The binder covered a largely basic surface on an ArsR/SmtB family transcription factor from an unclassified Paraflavitalea. Lysine and arginine projected from a helix, more arginines lined the neighbouring strands, and a leucine, a tyrosine and a proline formed a hydrophobic patch to one side. The binder was an antibody Fv. All structures and effects described here were computed from models of the interface, not measured.

Target sequence: MRRDVYQAIADPTRRQIIALLSQQTLSLNGVAEHFSVSRPAISRHIKILRQCGLIRIRQQGRERYCEASLYPLQQVVDWAGQYNSNSADQVTPPSGFSPDLPLLLLLPES

Starting design: VH: EVQLVESGGGLVKPGGSLKLSCAASGFPIYLSGTSWVRQSPEKRLEWVAEVFAGGSGTYYPDTLTGRFTISRDNAKNTLYLEMTSLRSEDTAMYYCASWTPGEDYWGQGTLVTVSA VL: DIVMTQSPSSLAVSVGEKVTMSCRSSQSLYYEEDDDNSLAWFQQKPGQSPKMLIYWGNKRLSGVPDRFTGSGSGTDFTLTISSVQAEDLAVYYCKQEGDDQTFGGGTKLEIK

Residues are numbered sequentially along each chain, not by an antibody scheme. H: and L: mark the binder's heavy and light chains, and unprefixed residues belong to the target.

In the starting design, CDR-H1 lay against Leu70 and Tyr71, while H:Glu50 and L:Glu97 paired with arginine on the strands. The aspartates of CDR-L1 met Lys47, Arg50 and Arg64. Each mutant was built on the running best and compared with it, beginning with this design.

H:Pro101→Leu + L:Asp36→Tyr gave a much lower predicted affinity. The proline, in CDR-H3, had rested on Gly53 and hydrogen bonded through its backbone to Arg2, while the aspartate had formed a salt bridge with Arg50. The mutant could not be placed reliably on the target, so its contacts are unknown. Losing either the ring's rigidity or the charge could have been responsible.

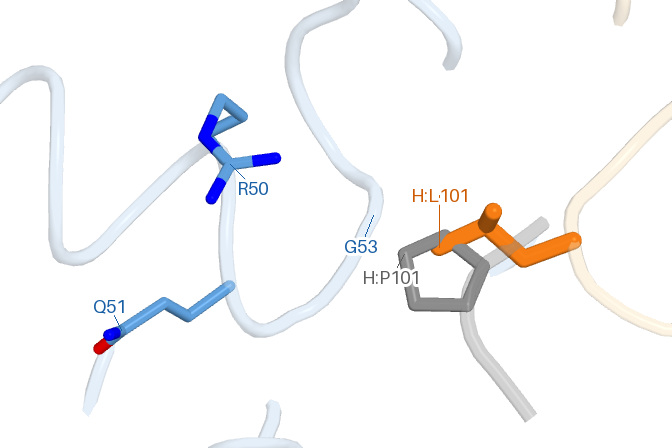
H:Pro101→Leu near Arg50, Gln51 and Gly53, with the old side chain in gray, the new one in orange and target residues in blue. Each close-up shows one of several predicted models, with close polar atoms joined by dashes; the description keeps to bonds found in a majority of the models.

With H:Phe52→Leu + H:Ala53→Gly in CDR-H2, predicted affinity was essentially unchanged. The phenylalanine had packed against Arg58 and Glu67, whereas leucine kept only Glu67. The glycine merely grazed Glu67 and Ala68, without the alanine's backbone hydrogen bond to Glu67. The lost contacts apparently mattered little here, and the starting design remained the running best.

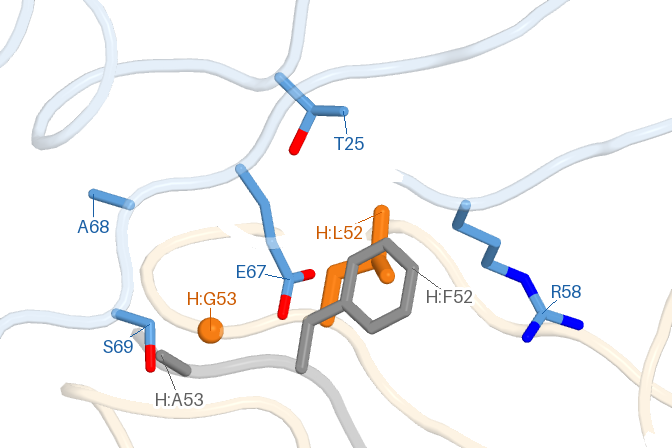
H:Phe52→Leu + H:Ala53→Gly with Thr25, Arg58, Glu67, Ala68 and Ser69.

Predicted affinity fell steeply for H:Pro101→Ala + H:Tyr105→Pro, and no dependable binding arrangement emerged. The proline beside Arg2 and Gly53 was again removed, while the tyrosine had only brushed Tyr71. Proline restricts the backbone, so removing one and introducing another may have reshaped CDR-H3.

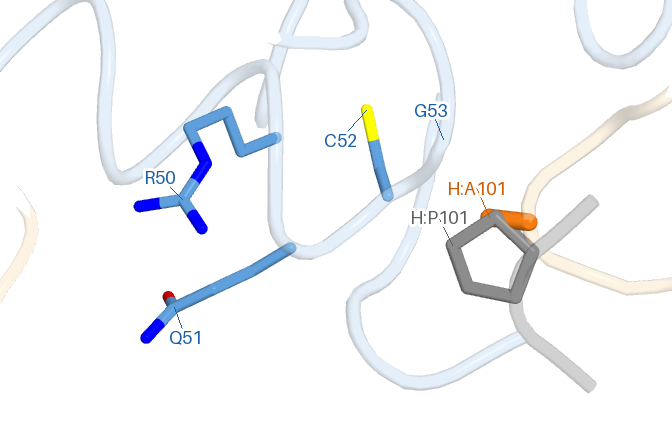
H:Pro101→Ala beside Arg50, Gln51, Cys52 and Gly53.

The mutant H:Tyr30→Ile + L:Asp35→Gly also had a far lower predicted affinity. The tyrosine, in CDR-H1, had no consistent partner on the target, but the aspartate had paired with Lys47. Glycine removed that charge and could have loosened CDR-L1. This remains an inference, since both residues changed together and the modelled placement was uncertain.

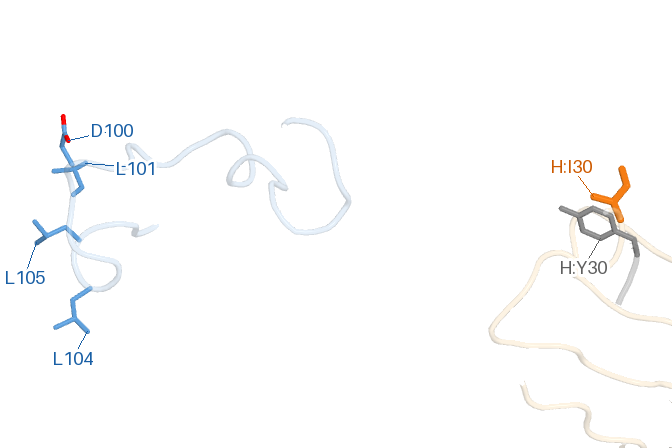
H:Tyr30→Ile near the target's Asp100, Leu101, Leu104 and Leu105.

H:Tyr59→Ile + L:Glu97→Asp lowered predicted affinity. The CDR-H2 tyrosine had packed against Gln60, and the CDR-L3 glutamate had formed a salt bridge with Arg56. Aspartate keeps the charge on a side chain one carbon shorter and may have fallen short of the arginine, though the model was too uncertain to show this.

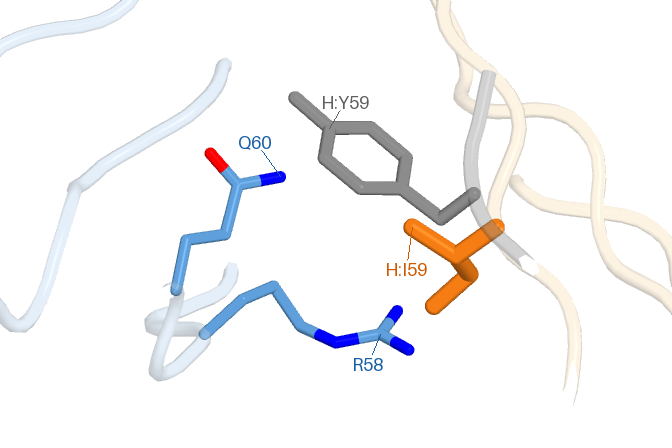
H:Tyr59→Ile next to Arg58 and Gln60.

For H:Gly33→Thr + H:Tyr105→Arg, predicted affinity was lower too. The original residues had made only glancing contact, the glycine in CDR-H1 with Ser69 and the tyrosine with Tyr71. The mutant had no trustworthy position on the target, and those faint contacts did not explain the decline.

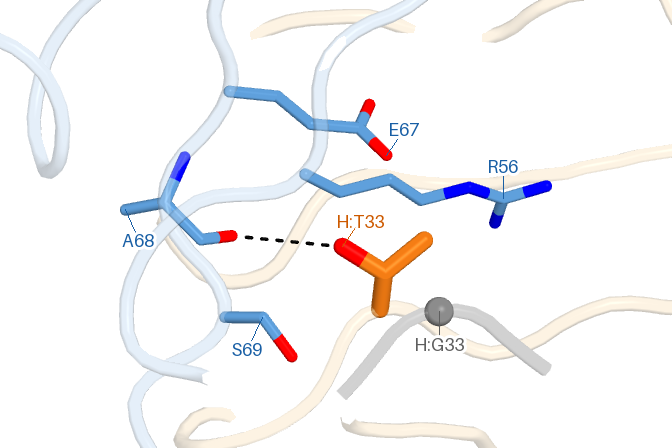
H:Gly33→Thr with Arg56, Glu67, Ala68 and Ser69.

A large drop in predicted affinity followed H:Glu50→Tyr + L:Tyr31→Trp. The glutamate in CDR-H2 had paired with both Arg56 and Arg58, and the tyrosine in CDR-L1 had packed against Arg64. The substitutions removed a negative charge and added bulk at both sites facing the strands. Either might have disturbed the fit, but the complex could not be modelled with confidence.

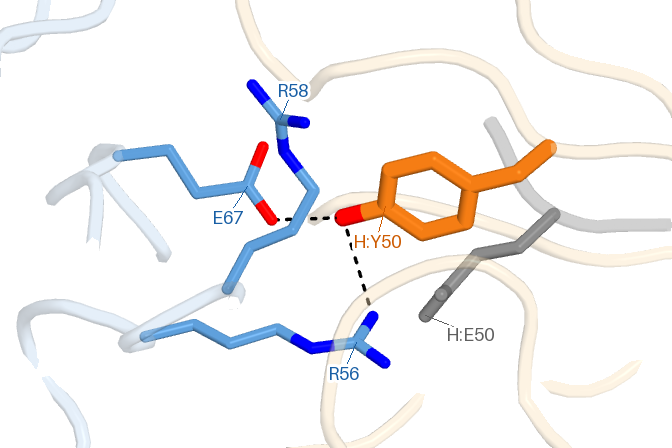
H:Glu50→Tyr facing Arg56, Arg58 and Glu67.

H:Ser32→Gln + L:Glu33→Asp raised predicted affinity. In CDR-H1, the serine had scarcely reached Ser69 and Tyr71, whereas the longer glutamine packed against Tyr71. In CDR-L1, a glutamate that skimmed Arg64 became an aspartate resting on Leu28. Closer packing at either site could account for the gain, and this mutant became the running best.

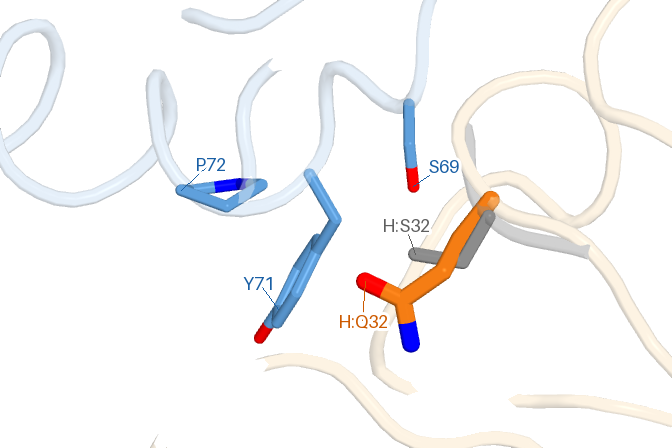
H:Ser32→Gln beside Ser69, Tyr71 and Pro72.

Predicted affinity was lower with L:Asp35→Leu + L:Gly98→Asn. Leucine still packed against Lys47 but could not form the aspartate's salt bridge. In CDR-L3, the asparagine gained a backbone-to-backbone hydrogen bond with Gln59, which the glycine had hardly touched, and L:Tyr31 also bonded to Gln59. The lost charge pair may have outweighed these additions, a reading consistent with the earlier glycine at L:35.

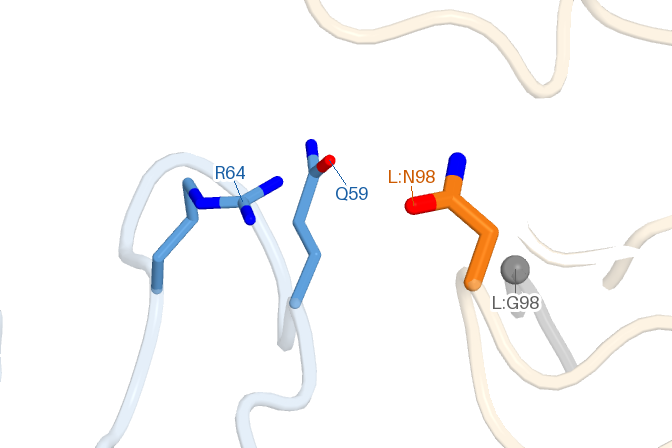
L:Gly98→Asn with Gln59 and Arg64.

The pair H:Gln32→Tyr + H:Phe52→Leu sent predicted affinity far lower and left the binder without a well-defined placement. The glutamine had packed against Tyr71, and the phenylalanine against Arg58 and Glu67. Leucine at H:52 had been tolerated earlier, so suspicion fell on a bulky ring crowding H:32, although the surrounding sequence differed between the two mutants.

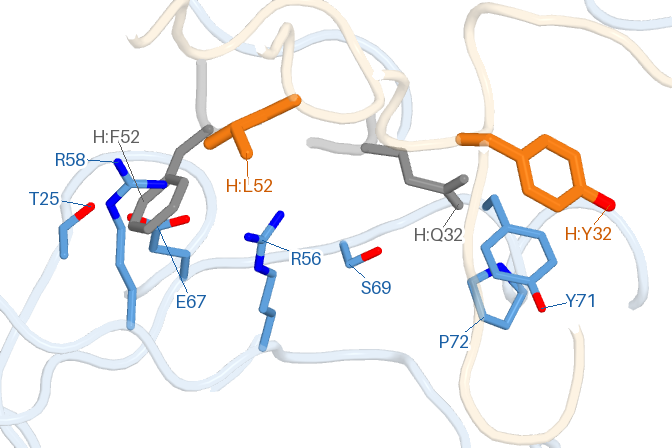
H:Gln32→Tyr + H:Phe52→Leu amid Thr25, Arg56, Arg58, Glu67, Ser69, Tyr71 and Pro72.

With H:Tyr30→Arg + L:Ser38→Glu, predicted affinity was higher. The tyrosine had lightly touched Leu105, and the arginine found no stable partner in this model. The glutamate formed a salt bridge with Arg50, where serine had made no lasting contact. Extra negative charge beside the basic helix plausibly helped, even though H:Glu103 lost a salt bridge with Arg2. Both substitutions passed into the running best.

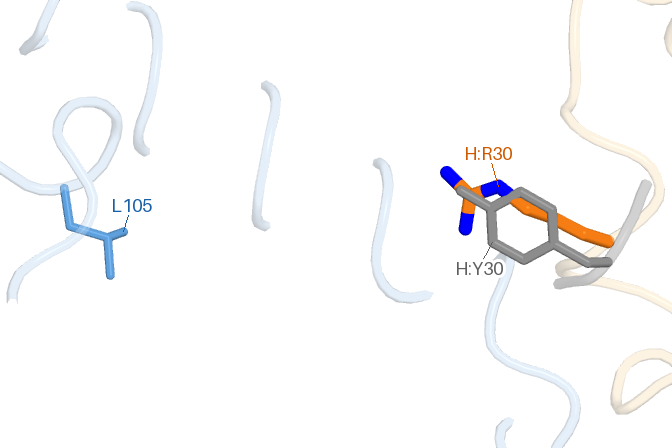
H:Tyr30→Arg near Leu105.

L:Asp33→Glu + L:Asp36→Tyr made predicted affinity much lower. L:Asp33 had been in loose contact with Leu28, Ile57 and Arg64, while the glutamate just grazed Lys47. The tyrosine packed on Arg50 in place of a salt bridge. The whole binder shifted: H:Pro28 and H:Leu31 lost their hold on Tyr71, H:Val2 met it instead, and H:Glu50 came close to the like-charged Glu67. Changes in one light-chain loop had thus reached the heavy-chain contacts.

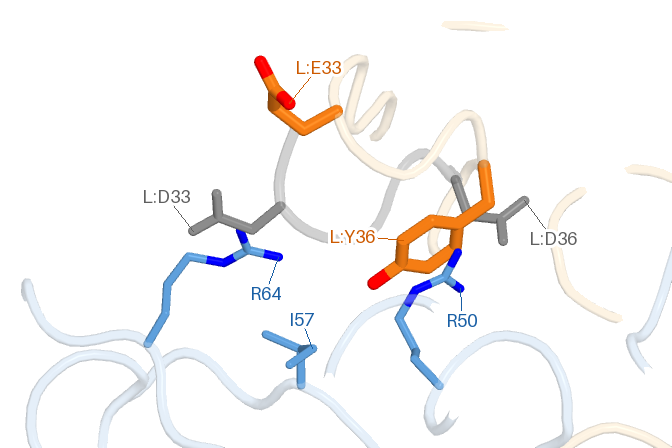
L:Asp33→Glu + L:Asp36→Tyr with Arg50, Ile57 and Arg64, the old binder overlaid on the new pose.

Predicted affinity rose with H:Gly33→Arg + H:Tyr59→Lys. The glycine had barely met Arg56 and Ser69. The arginine packed against Arg56 and Glu67, formed a salt bridge with Glu67 and hydrogen bonded to the backbone of Ile57, at the price of lying near the positive charge of Arg56. The lysine only brushed Gln59, giving up the tyrosine's packing and hydrogen bond with Gln60.

The surrounding contacts rearranged as well. H:Ser56 bonded to Arg58 and H:Trp99 engaged Arg56, while H:Glu50 lost its salt bridges to those arginines and H:Leu31 its backbone bond to Tyr71. The new arginine's reach, which the earlier threonine lacked, is a likely source of the gain, but neither substitution was tested alone. The mutant became the running best.

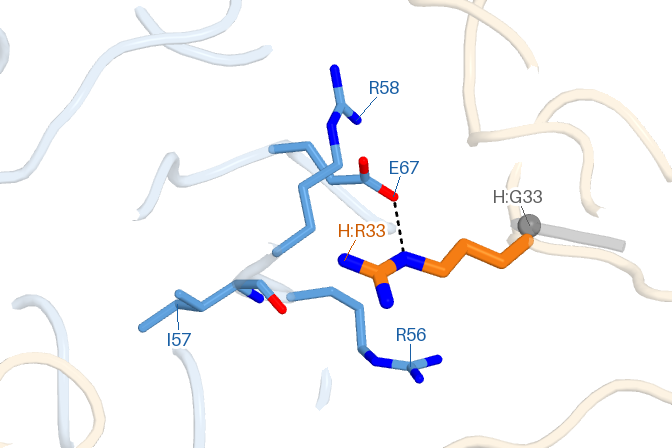
H:Gly33→Arg among Arg56, Ile57, Arg58 and Glu67.

H:Glu103→Phe + L:Asp33→Glu had a far lower predicted affinity, with no reliable model of the complex. H:Glu103, in CDR-H3, had been at the margins of Arg2 and Tyr71, and L:Asp33 now packed against Arg64. A hydrophobic ring near Arg2 or a longer acid near Arg64 might each have upset the fit.

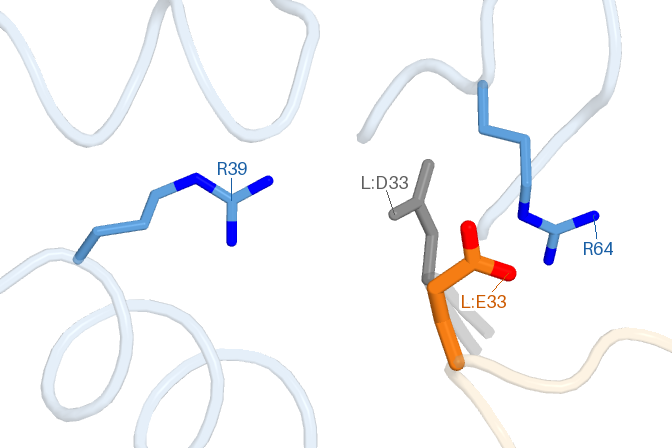
L:Asp33→Glu near Arg39 and Arg64.

Restoring two starting residues, H:Lys59→Tyr + L:Asp33→Glu, lowered predicted affinity sharply. The lysine had scarcely contacted Gln59, the aspartate had rested against Arg64, and the mutant's placement was unresolved. Both restored residues had been accommodated at the start, so their effect evidently depended on the substitutions made since.

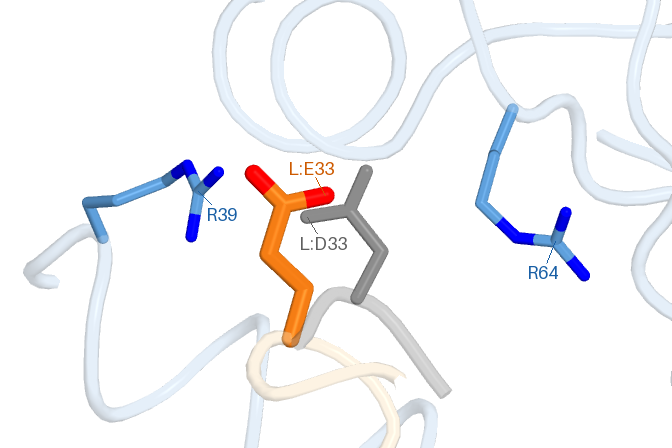
L:Asp33→Glu with Arg39 and Arg64, the mutant overlaid on the earlier design's pose.

Predicted affinity was much lower for H:Gly102→Leu + L:Asp33→Glu. Leucine packed against Arg2 and Pro72, where the CDR-H3 glycine had no steady contact, and glutamate added a salt bridge to the packing on Arg64. However, the binder moved. H:Gly26, H:Pro28 and H:Leu31 all let go of Tyr71, and new contacts from H:Val2 to Tyr71 and H:Gln32 to Ser69 apparently did not compensate. Attractive local contacts can accompany a poorer overall fit.

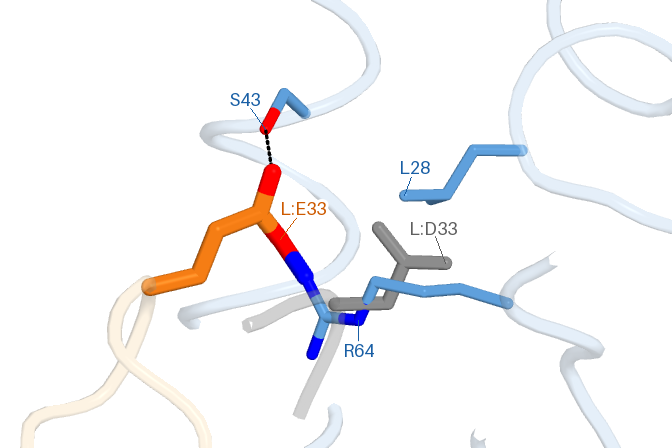
L:Asp33→Glu with Leu28, Ser43 and Arg64, the old binder overlaid on the new pose.

H:Gly102→Leu + L:Asp36→Tyr likewise produced a large fall in predicted affinity. Leucine again reached Arg2 and Pro72, while tyrosine exchanged the aspartate's salt bridges with Lys47 and Arg50 for packing on Arg50. The binder slid, H:Arg33 approached the like-charged Arg58, and H:Val2 and H:Tyr105 met Tyr71 in place of H:Gly26, H:Pro28 and H:Leu31. No single substitution was common to all the shifted mutants, but each disrupted the CDR-H1 packing on Tyr71.

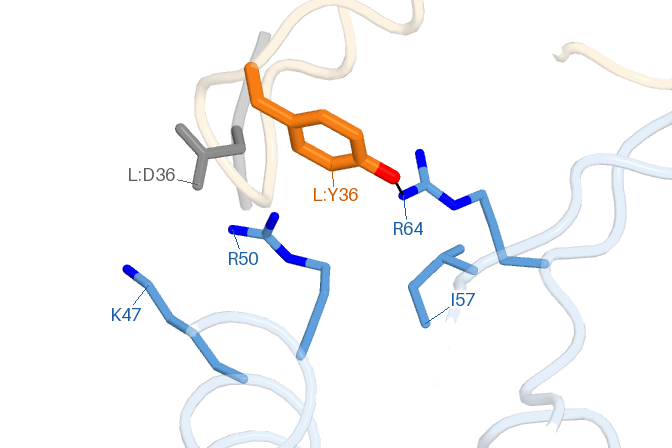
L:Asp36→Tyr beside Lys47, Arg50, Ile57 and Arg64.

For H:Gly55→Val + L:Asp36→Tyr, predicted affinity was far lower, and no convincing complex was found. The CDR-H2 glycine had made no regular contact, though a branched valine might have strained its loop. The tyrosine again removed the charge facing Lys47 and Arg50. Every mutant carrying it fared much worse, which suggests that this charge mattered, although the substitution never appeared alone.

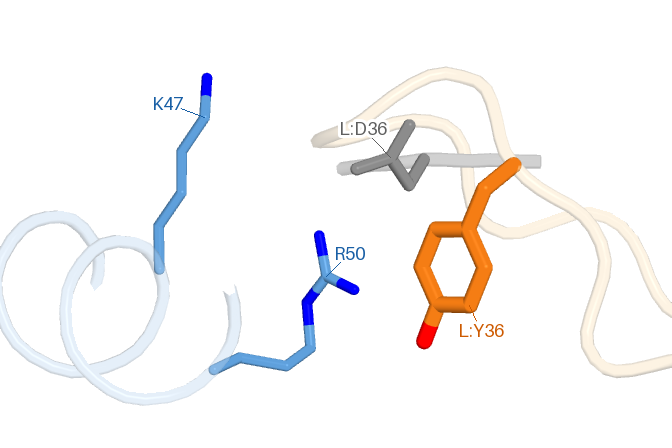
L:Asp36→Tyr facing Lys47 and Arg50.

The best design overall carried H:Tyr30→Arg + H:Ser32→Gln + H:Gly33→Arg + H:Tyr59→Lys + L:Glu33→Asp + L:Ser38→Glu. Its predicted affinity was much higher than that of the starting design, and its interface was modelled with confidence. In that model H:Arg30 hydrogen bonded to the backbone of Leu105, whereas the salt bridge from L:Glu38 to Arg50 was no longer evident.

Final design: VH: EVQLVESGGGLVKPGGSLKLSCAASGFPIRLQRTSWVRQSPEKRLEWVAEVFAGGSGTKYPDTLTGRFTISRDNAKNTLYLEMTSLRSEDTAMYYCASWTPGEDYWGQGTLVTVSA VL: DIVMTQSPSSLAVSVGEKVTMSCRSSQSLYYEDDDDNELAWFQQKPGQSPKMLIYWGNKRLSGVPDRFTGSGSGTDFTLTISSVQAEDLAVYYCKQEGDDQTFGGGTKLEIK

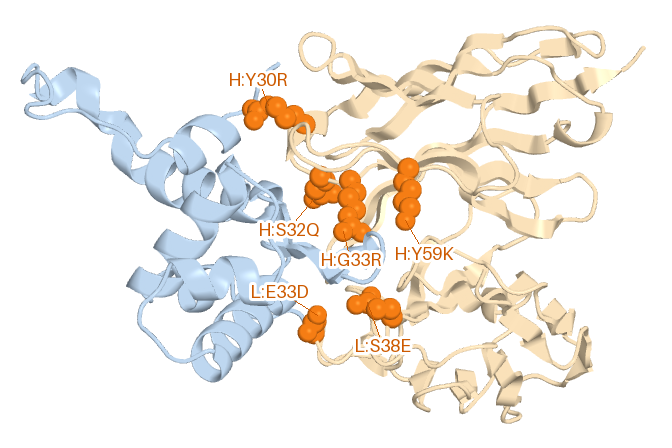
The whole final complex, with the target in pale blue, the binder in pale orange and side chains that differ from the start as orange spheres.

On this target, the predictions favored an acidic CDR-L1, with aspartates at L:34, L:35 and L:36 facing Arg64, Lys47 and Arg50, and the shorter acid, aspartate, at L:33. At the hydrophobic patch they favored close packing of H:Phe27, H:Pro28, H:Leu31 and H:Gln32 around Tyr71, with H:Leu31 also bonded to the backbone of Leu70. Along the strands they favored a long, basic side chain at H:33 reaching Glu67 and the Ile57 backbone, with H:Trp99 and L:Glu97 against Arg56. Proline at H:101 stayed beside Arg2 and Gly53, while H:52 accepted leucine in one setting.

The predictions disfavored mutants with neutral residues at L:35 or L:36, a return to glutamate at L:33, replacement of H:Pro101, or extra bulk at H:102. Because substitutions came in pairs, these preferences are inferences. The broadest was to keep the charge pairs on the basic helix and the CDR-H1 packing on Tyr71 in place together, since new contacts elsewhere did not make up for their loss in the models.